Interviewer: The target is ChrB C-terminal domain-containing protein: MKWVTRERPKIDRIACPWLVMRFIDPAAEFLYVPRVEVMKVAEQTRAIPFDVPDVELGHHGDQCSFDAFIDKYQLNDPALLKLASIVRAADCNQLGLAPEAYGLLAISTGLSLNFANDHEMLGQGLIIYDALYAWCANMLAK

The starting minibinder is: QNYTLEVDVKLSTDDKSAIHYANEDAKDYLEEKIAELGGSITLSQLLFDVRDLWQELVINFPGQNIEINVKFTSEDGVIEVHEKVKLPQ

Predicted structure:
Amino acid sequence: MKWVTRERPKIDRIACPWLVMRFIDPAAEFLYVPRVEVMKVAEQTRAIPFDVPDVELGHHGDQCSFDAFIDKYQLNDPALLKLASIVRAADCNQLGLAPEAYGLLAISTGLSLNFANDHEMLGQGLIIYDALYAWCANMLAK
Amino acid sequence: QNYTLEVDVKLSTDDKSAIHYANEDAKDYLEEKIAELGGSITLSQLLFDVRDLWQELVINFPGQNIEINVKFTSEDGVIEVHEKVKLPQ
């Protein structure tokens, strides 16, 4: 299945593809396009748009796009829900709610600085989110 | 130019140089985003851009309490956005 969002990802636009590939669709294809082109590309390619204004899989109130994926696909994995609190804290201006959030924001910014190619950035970002998910699972087991 | 953009960034420091650069960076960022949209922006689009801007400011001005006030005025009316972050202490 194809998914489309704004180019130059940081937090949600890496976290959400990770969630899709690990929990929803392992064969997912991601398109990163200029933000004004997202809805047109979604229509032309039948891709599902995410993390842009006025879409189902976007920000709603205090919830970020990652939360919208969890709600739509009814995901209830406890480690994923813990990870979601970290992502929300970093992406939704709630840094005080999770000690990991500032670090995630800093690392995500560093990925953007290191990689001009968004798909290369995504490939490295998957490793980071796999590690953070494992961290969340370990904390819950304690 | 069909609009005016007023941007005010408050930091918890008294460093006038840091405050100046934060405000300059914030205005340049939002003007670039509005230009990408052809000089017209909706409330939901501006909120999205201000949240992205907030992430840049937190990284560039670490340890600061950051408040962002934005007023966009055009033929279609006035849009105001206020975002406030308080880092953990």

Designer: All structures and outcomes here are computed predictions, with no binding measurements behind them.

Interviewer: What do Leu37Tyr, in the binder's first helix, and Asp49Ser, in its second, do together?

Designer: The calculation strongly disfavors them. In the starting design, Leu37 rests against the target's Arg35 while Asp49 forms a salt bridge with it. The variant cannot be placed reliably. Serine lacks the charge and tyrosine is bulkier, so either could disturb the hold on that arginine.

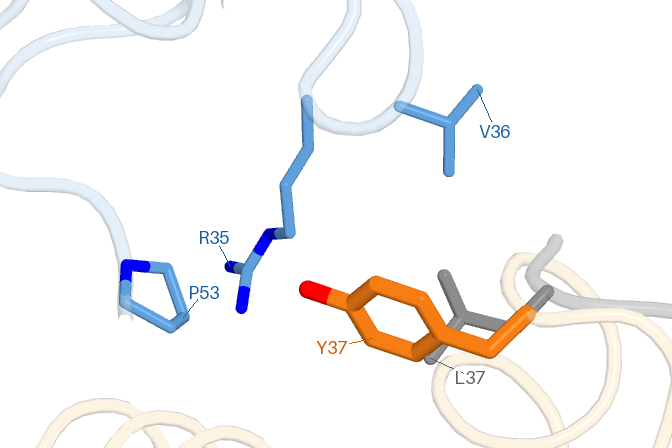
Leu37Tyr near the target's Arg35, Val36 and Pro53, with the old side chain gray, the new one orange and target residues blue. Only one of the repeated predictions is pictured each time, with dashes for its possible hydrogen bonds; a bond that most other predictions lack is treated as absent in the text.

Interviewer: What about Gln45Trp and Val58Met, both in the second helix?

Designer: Predicted binding is essentially unchanged. Tryptophan keeps glutamine's contact with the target's Pro53 and adds Arg6, Arg35 and Val52. Methionine touches only the target's Tyr102, whereas valine also meets Leu95 and Leu105 and hydrogen-bonds to Tyr102 through its backbone. Gains and losses may cancel, and the starting design remains the current lead.

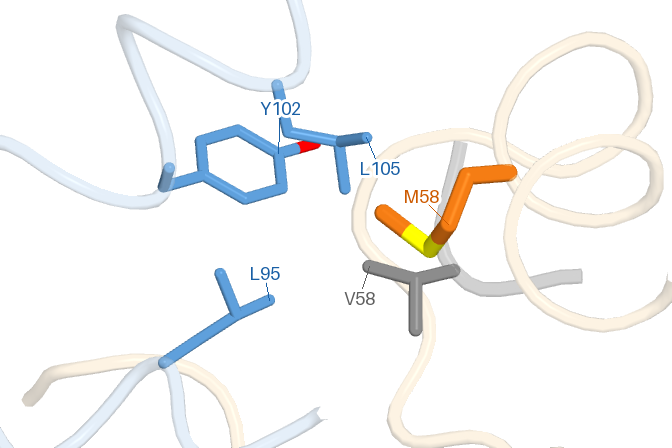
Val58Met beside the target's Leu95, Tyr102 and Leu105.

Interviewer: And Ile59Val in that helix, with Pro88Leu in the tail loop?

Designer: The calculation shows no real preference, so neither is kept. The shorter valine trades the target's Leu105 and Ala106 for Thr109, while leucine stays against the target's Gly96 and adds Pro99. Both positions seem to allow some nonpolar variation.

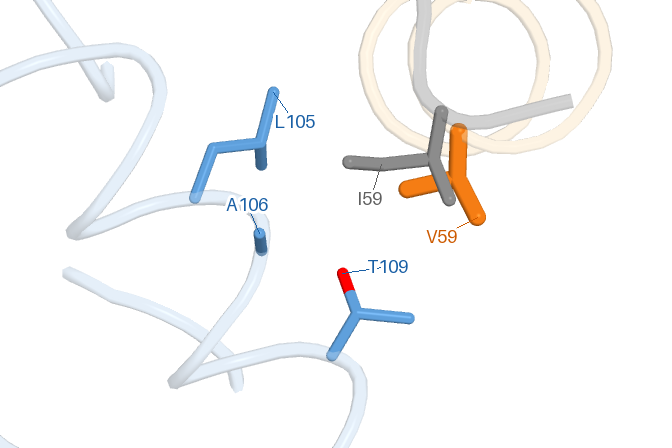
Ile59Val with the target's Leu105, Ala106 and Thr109.

Interviewer: How do Glu36Gln, Arg51Gln and Glu83Phe fare?

Designer: They are predicted to weaken binding greatly. In the lead, Glu36 on the first helix pairs with the target's Arg35, Arg51 on the second hydrogen-bonds to its His59, and Glu83 on the third strand hydrogen-bonds to its Asn93. The variant has no dependable bound structure. Glutamine cannot form a salt bridge, nor phenylalanine a side-chain hydrogen bond, but the costs cannot be separated.

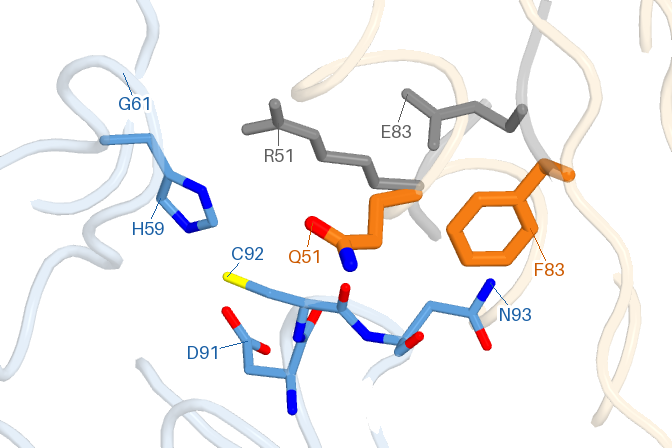
Arg51Gln and Glu83Phe near the target's His59, Asp91 and Asn93.

Interviewer: Suppose we try Glu56Asp in the second helix and Leu87Tyr in the tail.

Designer: Predicted binding holds steady, and the lead stays. Aspartate, though shorter, preserves the salt bridge to the target's Lys10, suggesting that charge matters more than reach. Position 87 exchanges one hydrophobic neighbor on the target, Leu95, for another, Tyr102.

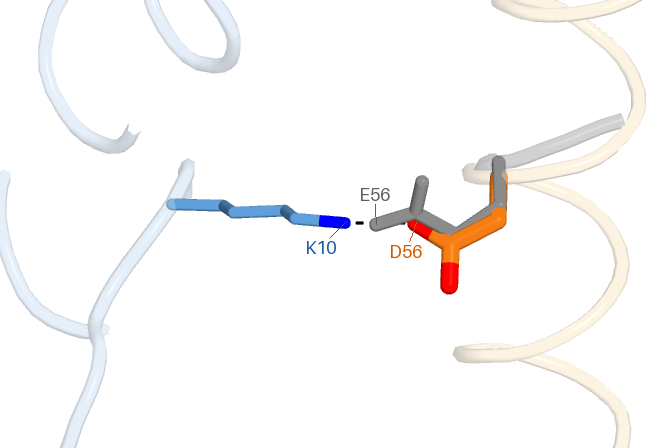
Glu56Asp and the target's Lys10.

Interviewer: What happens with Phe48Arg and Lys84Ser?

Designer: That pair is disfavored by the calculation. Phe48, in the second helix, nestles among the target's Arg6, Asp51, Val52, Pro53 and His59, while the backbone of Lys84, in the third strand, bonds to the target's Asn93. The variant's placement is uncertain. Serine retains a backbone, so I suspect the loss of the ring, with a positive charge arriving near the target's Arg6.

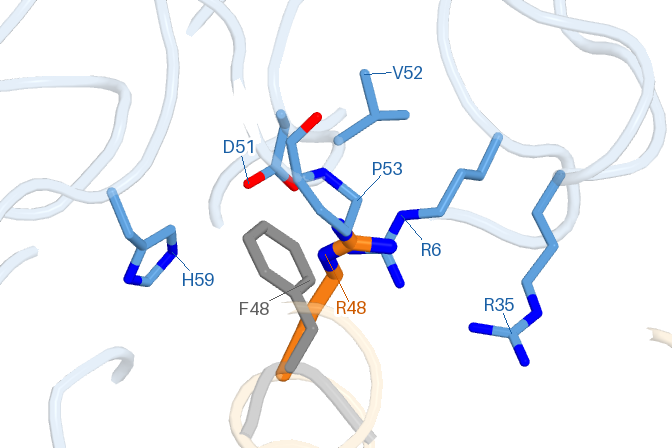
Phe48Arg, overlaid on the lead's pose, among the target's Arg6, Val52, Pro53 and His59.

Interviewer: And Lys33Trp in the first helix, together with Val58Trp?

Designer: The calculation is indifferent, so we keep the lead. Trp33 lies against the target's Arg35, replacing a backbone hydrogen bond. Trp58 keeps the target's Leu105 and gains Thr109 but leaves Leu95 and Tyr102. Large rings apparently fit here, rearranging contacts without net benefit.

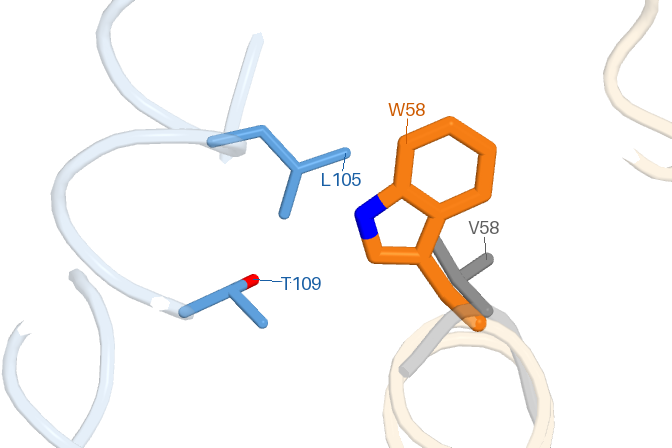
Val58Trp by the target's Leu105 and Thr109, with the old binder overlaid on the new pose.

Interviewer: What of Lys16Pro in the first helix and Glu67Pro in the second strand?

Designer: They leave predicted binding about where it is and are not retained. Neither position touches the target consistently, before or after. Proline often disrupts helices and strands, so this says little about the binder's own stability.

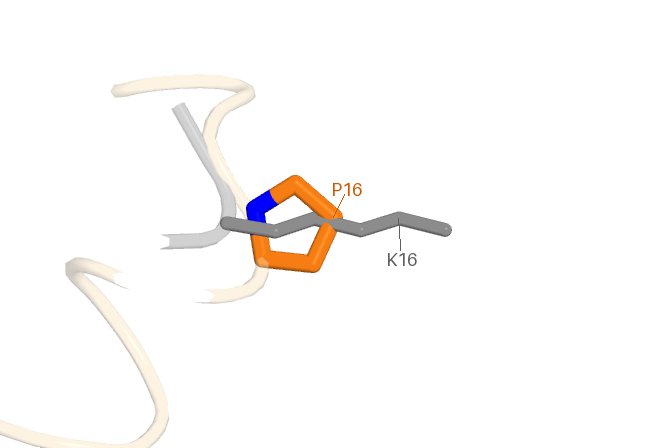
Lys16Pro, with no target residue close enough to draw.

Interviewer: Next, Arg51Tyr, Trp54His and Lys84Phe?

Designer: These are heavily disfavored, and the model finds no trustworthy complex. In the lead, Arg51 bonds to the target's His59. Trp54, also in the second helix, lies against the target's Asn93 and Leu95, and both it and the Lys84 backbone hydrogen-bond to Asn93. Any of the three substitutions could be responsible.

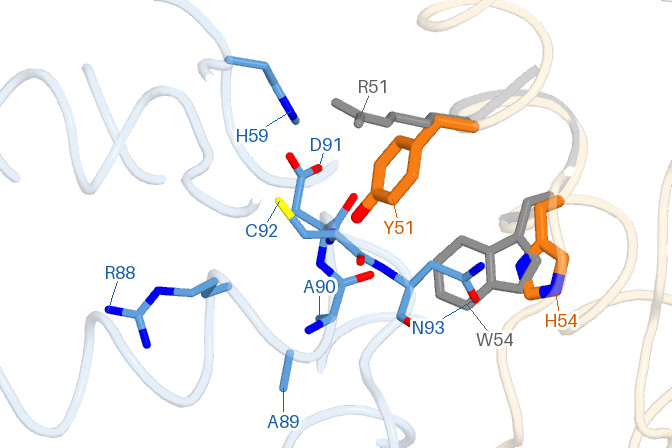
Trp54His and Arg51Tyr, overlaid on the lead's pose, near the target's His59, Asp91 and Asn93.

Interviewer: How about Gln45Asp with Phe48Tyr?

Designer: This variant is predicted to strengthen binding and becomes the current lead. Tyrosine keeps phenylalanine's contacts and adds hydrogen bonds to the backbone of the target's Val52 and His59. Asp45 only grazes the target's Arg35 and Pro53, loosening glutamine's contact with the proline. The new hydroxyl is the likelier explanation, although the acid may also suit the nearby arginine.

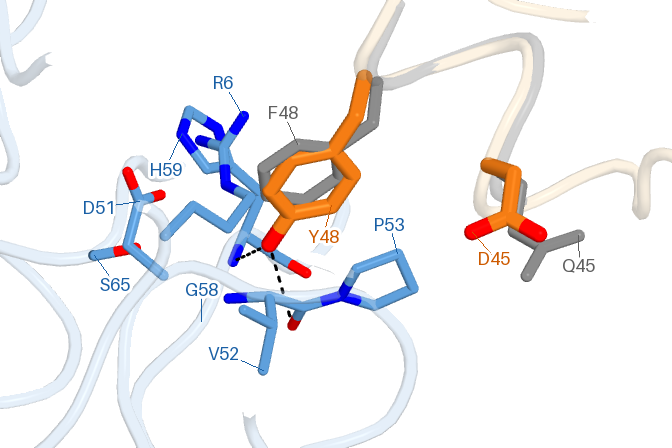
Phe48Tyr and Gln45Asp with the target's Arg6, Val52, Pro53 and His59.

Interviewer: On that lead, what do Asp49Thr and Pro88Val do?

Designer: Predicted binding weakens sharply. Threonine cannot reproduce the salt bridge from Asp49 to the target's Arg35, and valine replaces the proline resting on the target's Gly96. No reliable arrangement emerges. Position 88 tolerates leucine, while both variants lacking Asp49 fare poorly, which points tentatively to the lost charge.

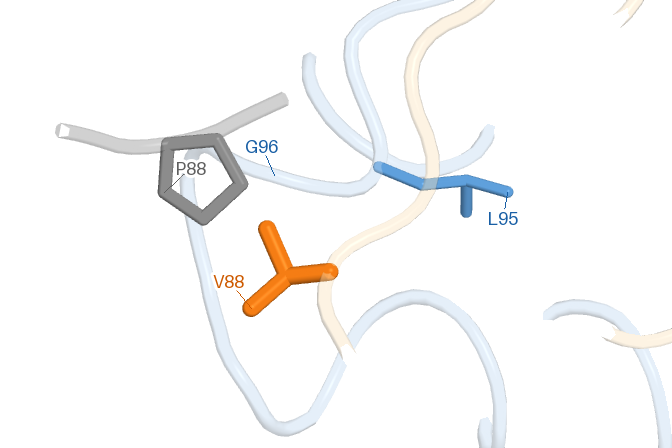
Pro88Val, overlaid on the lead's pose, beside the target's Leu95 and Gly96.

Interviewer: And Asp52Trp with Trp54Thr, both in the second helix?

Designer: The calculation disfavors them by a wide margin, leaving the binding mode unresolved. Asp52 normally forms a salt bridge with the target's Arg6, which a bulky neutral ring cannot do. Threonine also removes the tryptophan lying against the target's Asn93 and Leu95, so the cause is ambiguous.

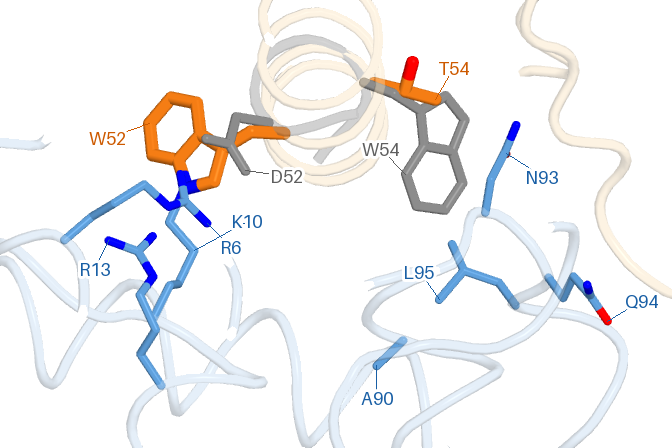
Trp54Thr and Asp52Trp, overlaid on the lead's pose, near the target's Arg6, Lys10, Asn93 and Leu95.

Interviewer: What about Leu37Glu and Arg51His?

Designer: Binding is predicted to be much weaker. The lead's Leu37 touches the target's Arg35, and its Arg51 both lies along and bonds to the target's His59. An acid near Arg35 sounds attractive, yet the variant has no convincing position on the target. Leucine's nonpolar surface or arginine's reach may be what is missing.

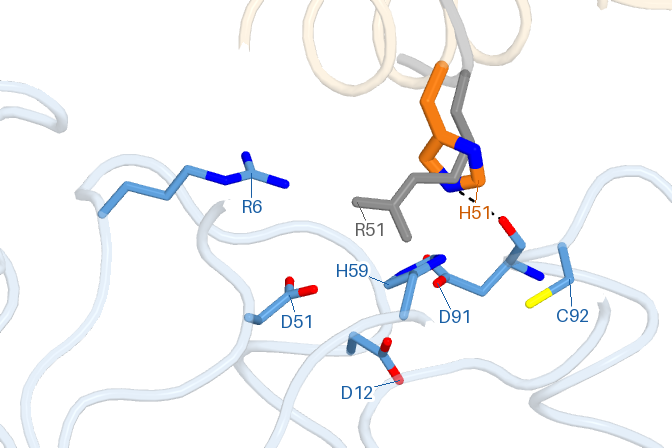
Arg51His near the target's Arg6, Asp51, His59 and Asp91.

Interviewer: Then His20Lys, in the first helix, with Trp54Gly?

Designer: The calculation strongly favors this variant, and it becomes the current lead. Position 20 makes no lasting target contact either way. Glycine gives up tryptophan's contacts and merely brushes the target's Asn93, but the binder's Arg51 backbone now bonds to Asn93, and the Lys86 backbone in its tail pairs with the backbone of Asn93 and Leu95. Some contacts go, including the binder's Lys84 bond to Asn93 and Val58 contact with Leu105.

Removing the side chain plausibly lets the tail settle against this target loop, which histidine and threonine may not allow, though no variant isolates that effect.

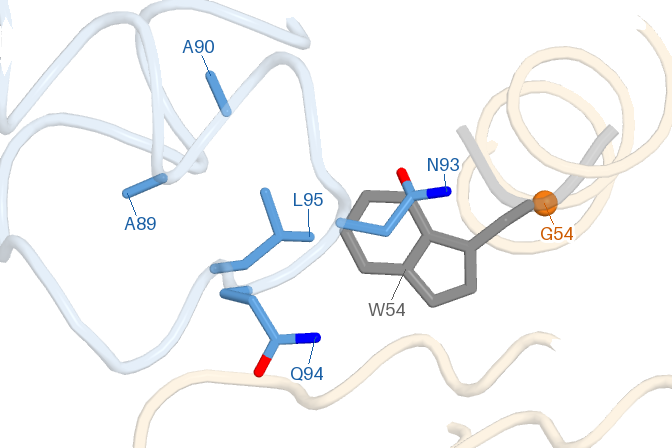
Trp54Gly beside the target's Asn93, Gln94 and Leu95.

Interviewer: From there, what do Lys33Arg and Tyr48Asp give?

Designer: A large predicted weakening of binding. Arg33 keeps the backbone bond to the target's Arg35. Asp48 gains a salt bridge to the target's Arg6 and still touches Pro53, but loses tyrosine's other contacts and hydrogen bonds. One charge pair seems a poor exchange for a well-seated ring.

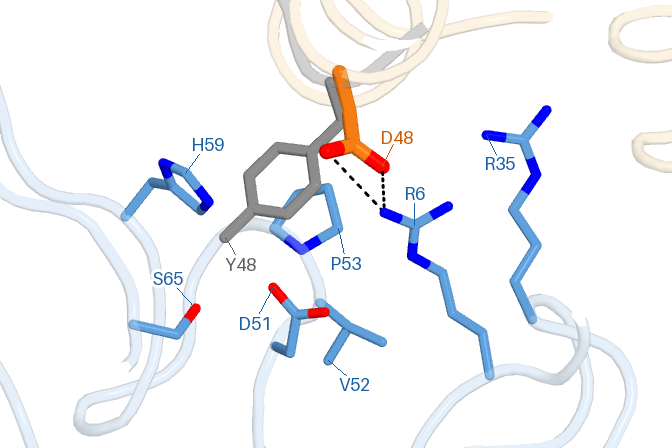
Tyr48Asp among the target's Arg6, Val52, Pro53 and His59.

Interviewer: How do Glu36Ile, Gly54Asn and Lys86Trp compare?

Designer: They are strongly disfavored. Isoleucine loses the salt bridge to the target's Arg35 and only skims Val36. Asn54 now presses against the target's Asn93, while position 86 loses its backbone bonds to the target's Asn93, Leu95 and Gly96. Added bulk at 54 or 86 may push the tail away, compounding the lost charge.

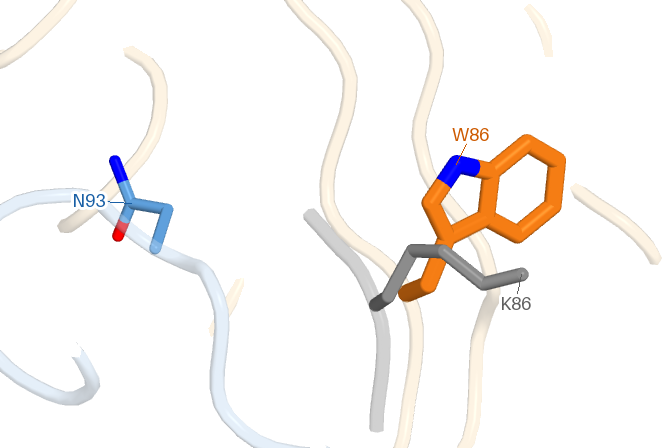
Lys86Trp and the target's Asn93.

Interviewer: And Glu36Arg with Val58Glu?

Designer: Predicted binding falls steeply, with no credible docked structure. Arginine puts a positive charge where Glu36 pairs with the target's Arg35, and glutamate puts a negative one where Val58 meets the target's nonpolar Leu95. Both are plausible liabilities, since the tolerated substitutions at 58 are hydrophobic.

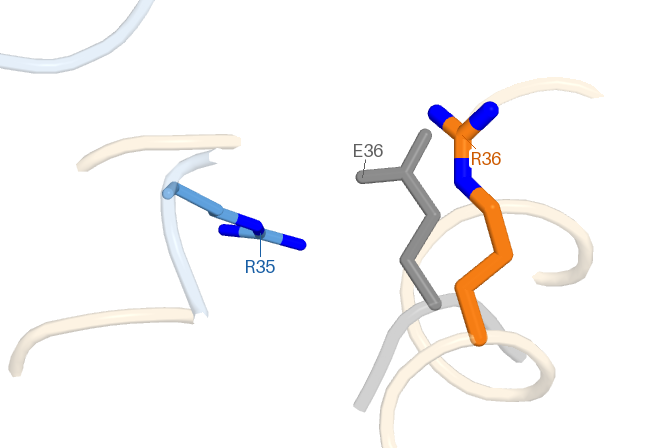
Glu36Arg, overlaid on the lead's pose, by the target's Arg35.

Interviewer: What comes of Lys33Glu, Arg51Lys and Leu87Met?

Designer: The calculation disfavors them markedly. Glu33 forms salt bridges with the target's Arg6 and Arg35, but the binder's Glu36 and Asp52 lose theirs, and Tyr48 loses contact with Arg6. Lys51 trades the hydrogen bond to the target's His59 for a salt bridge to Asp91. Met87 keeps the target's Tyr102 and adds Leu95. The new charge pairs may simply displace better ones.

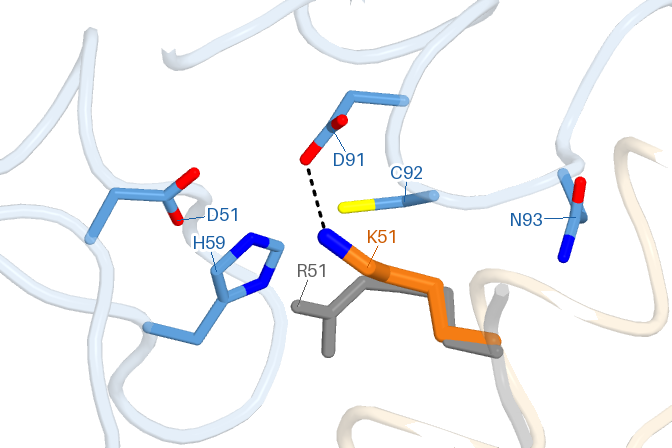
Arg51Lys near the target's His59, Asp91 and Asn93.

Interviewer: What about Glu56Asp, Lys86Ser and Leu87Ile?

Designer: Together they are predicted to strengthen binding, giving a new current lead. Asp56 retains the salt bridge to the target's Lys10, Ser86 keeps the backbone bonds to its Asn93, Leu95 and Gly96, and Ile87 still meets its Tyr102. These unchanged contacts do not explain the gain.

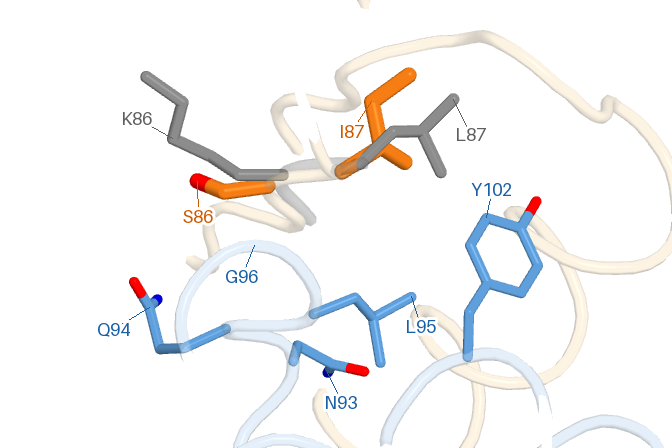
Lys86Ser and Leu87Ile along the target's Asn93, Leu95, Gly96 and Tyr102.

Interviewer: Which design comes out best overall?

Designer: That one, which the calculation strongly favors over the start. It carries His20Lys, Gln45Asp, Phe48Tyr, Trp54Gly, Glu56Asp, Lys86Ser and Leu87Ile, and its complex is predicted with confidence.

Its sequence is: QNYTLEVDVKLSTDDKSAIKYANEDAKDYLEEKIAELGGSITLSDLLYDVRDLGQDLVINFPGQNIEINVKFTSEDGVIEVHEKVSIPQ

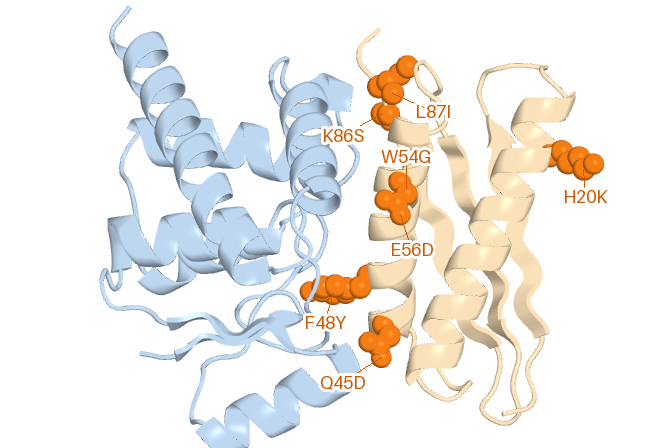
The final complex, with the target pale blue, the binder pale orange and side chains that differ from the start as orange spheres.

Interviewer: So what does this target want from a binder?

Designer: The predictions favor an aromatic ring at binder position 48, ideally tyrosine, whose hydroxyl can reach the backbone of the target's Val52 and His59. They favor acids facing the target's basic residues: 36 and 49 for Arg35, 52 for Arg6 and 56 for Lys10. Leucine at 37 also supports Arg35, and arginine at 51 lies along His59.

Hydrophobic side chains at binder positions 58, 59 and 87 suit the target's Leu95, Tyr102, Leu105 and Ala106, with some freedom in size. Glycine at 54 appears to leave room for the backbone at 86 to pair with the target's Asn93 loop, while the binder's Glu83 also bonds to Asn93.

The predictions argue against charge at 48 or 58, removing those acids, replacing Leu37 or Arg51, crowding 54 or 86, and adding salt bridges that displace existing ones. Since every variant combines substitutions, these preferences remain inferences.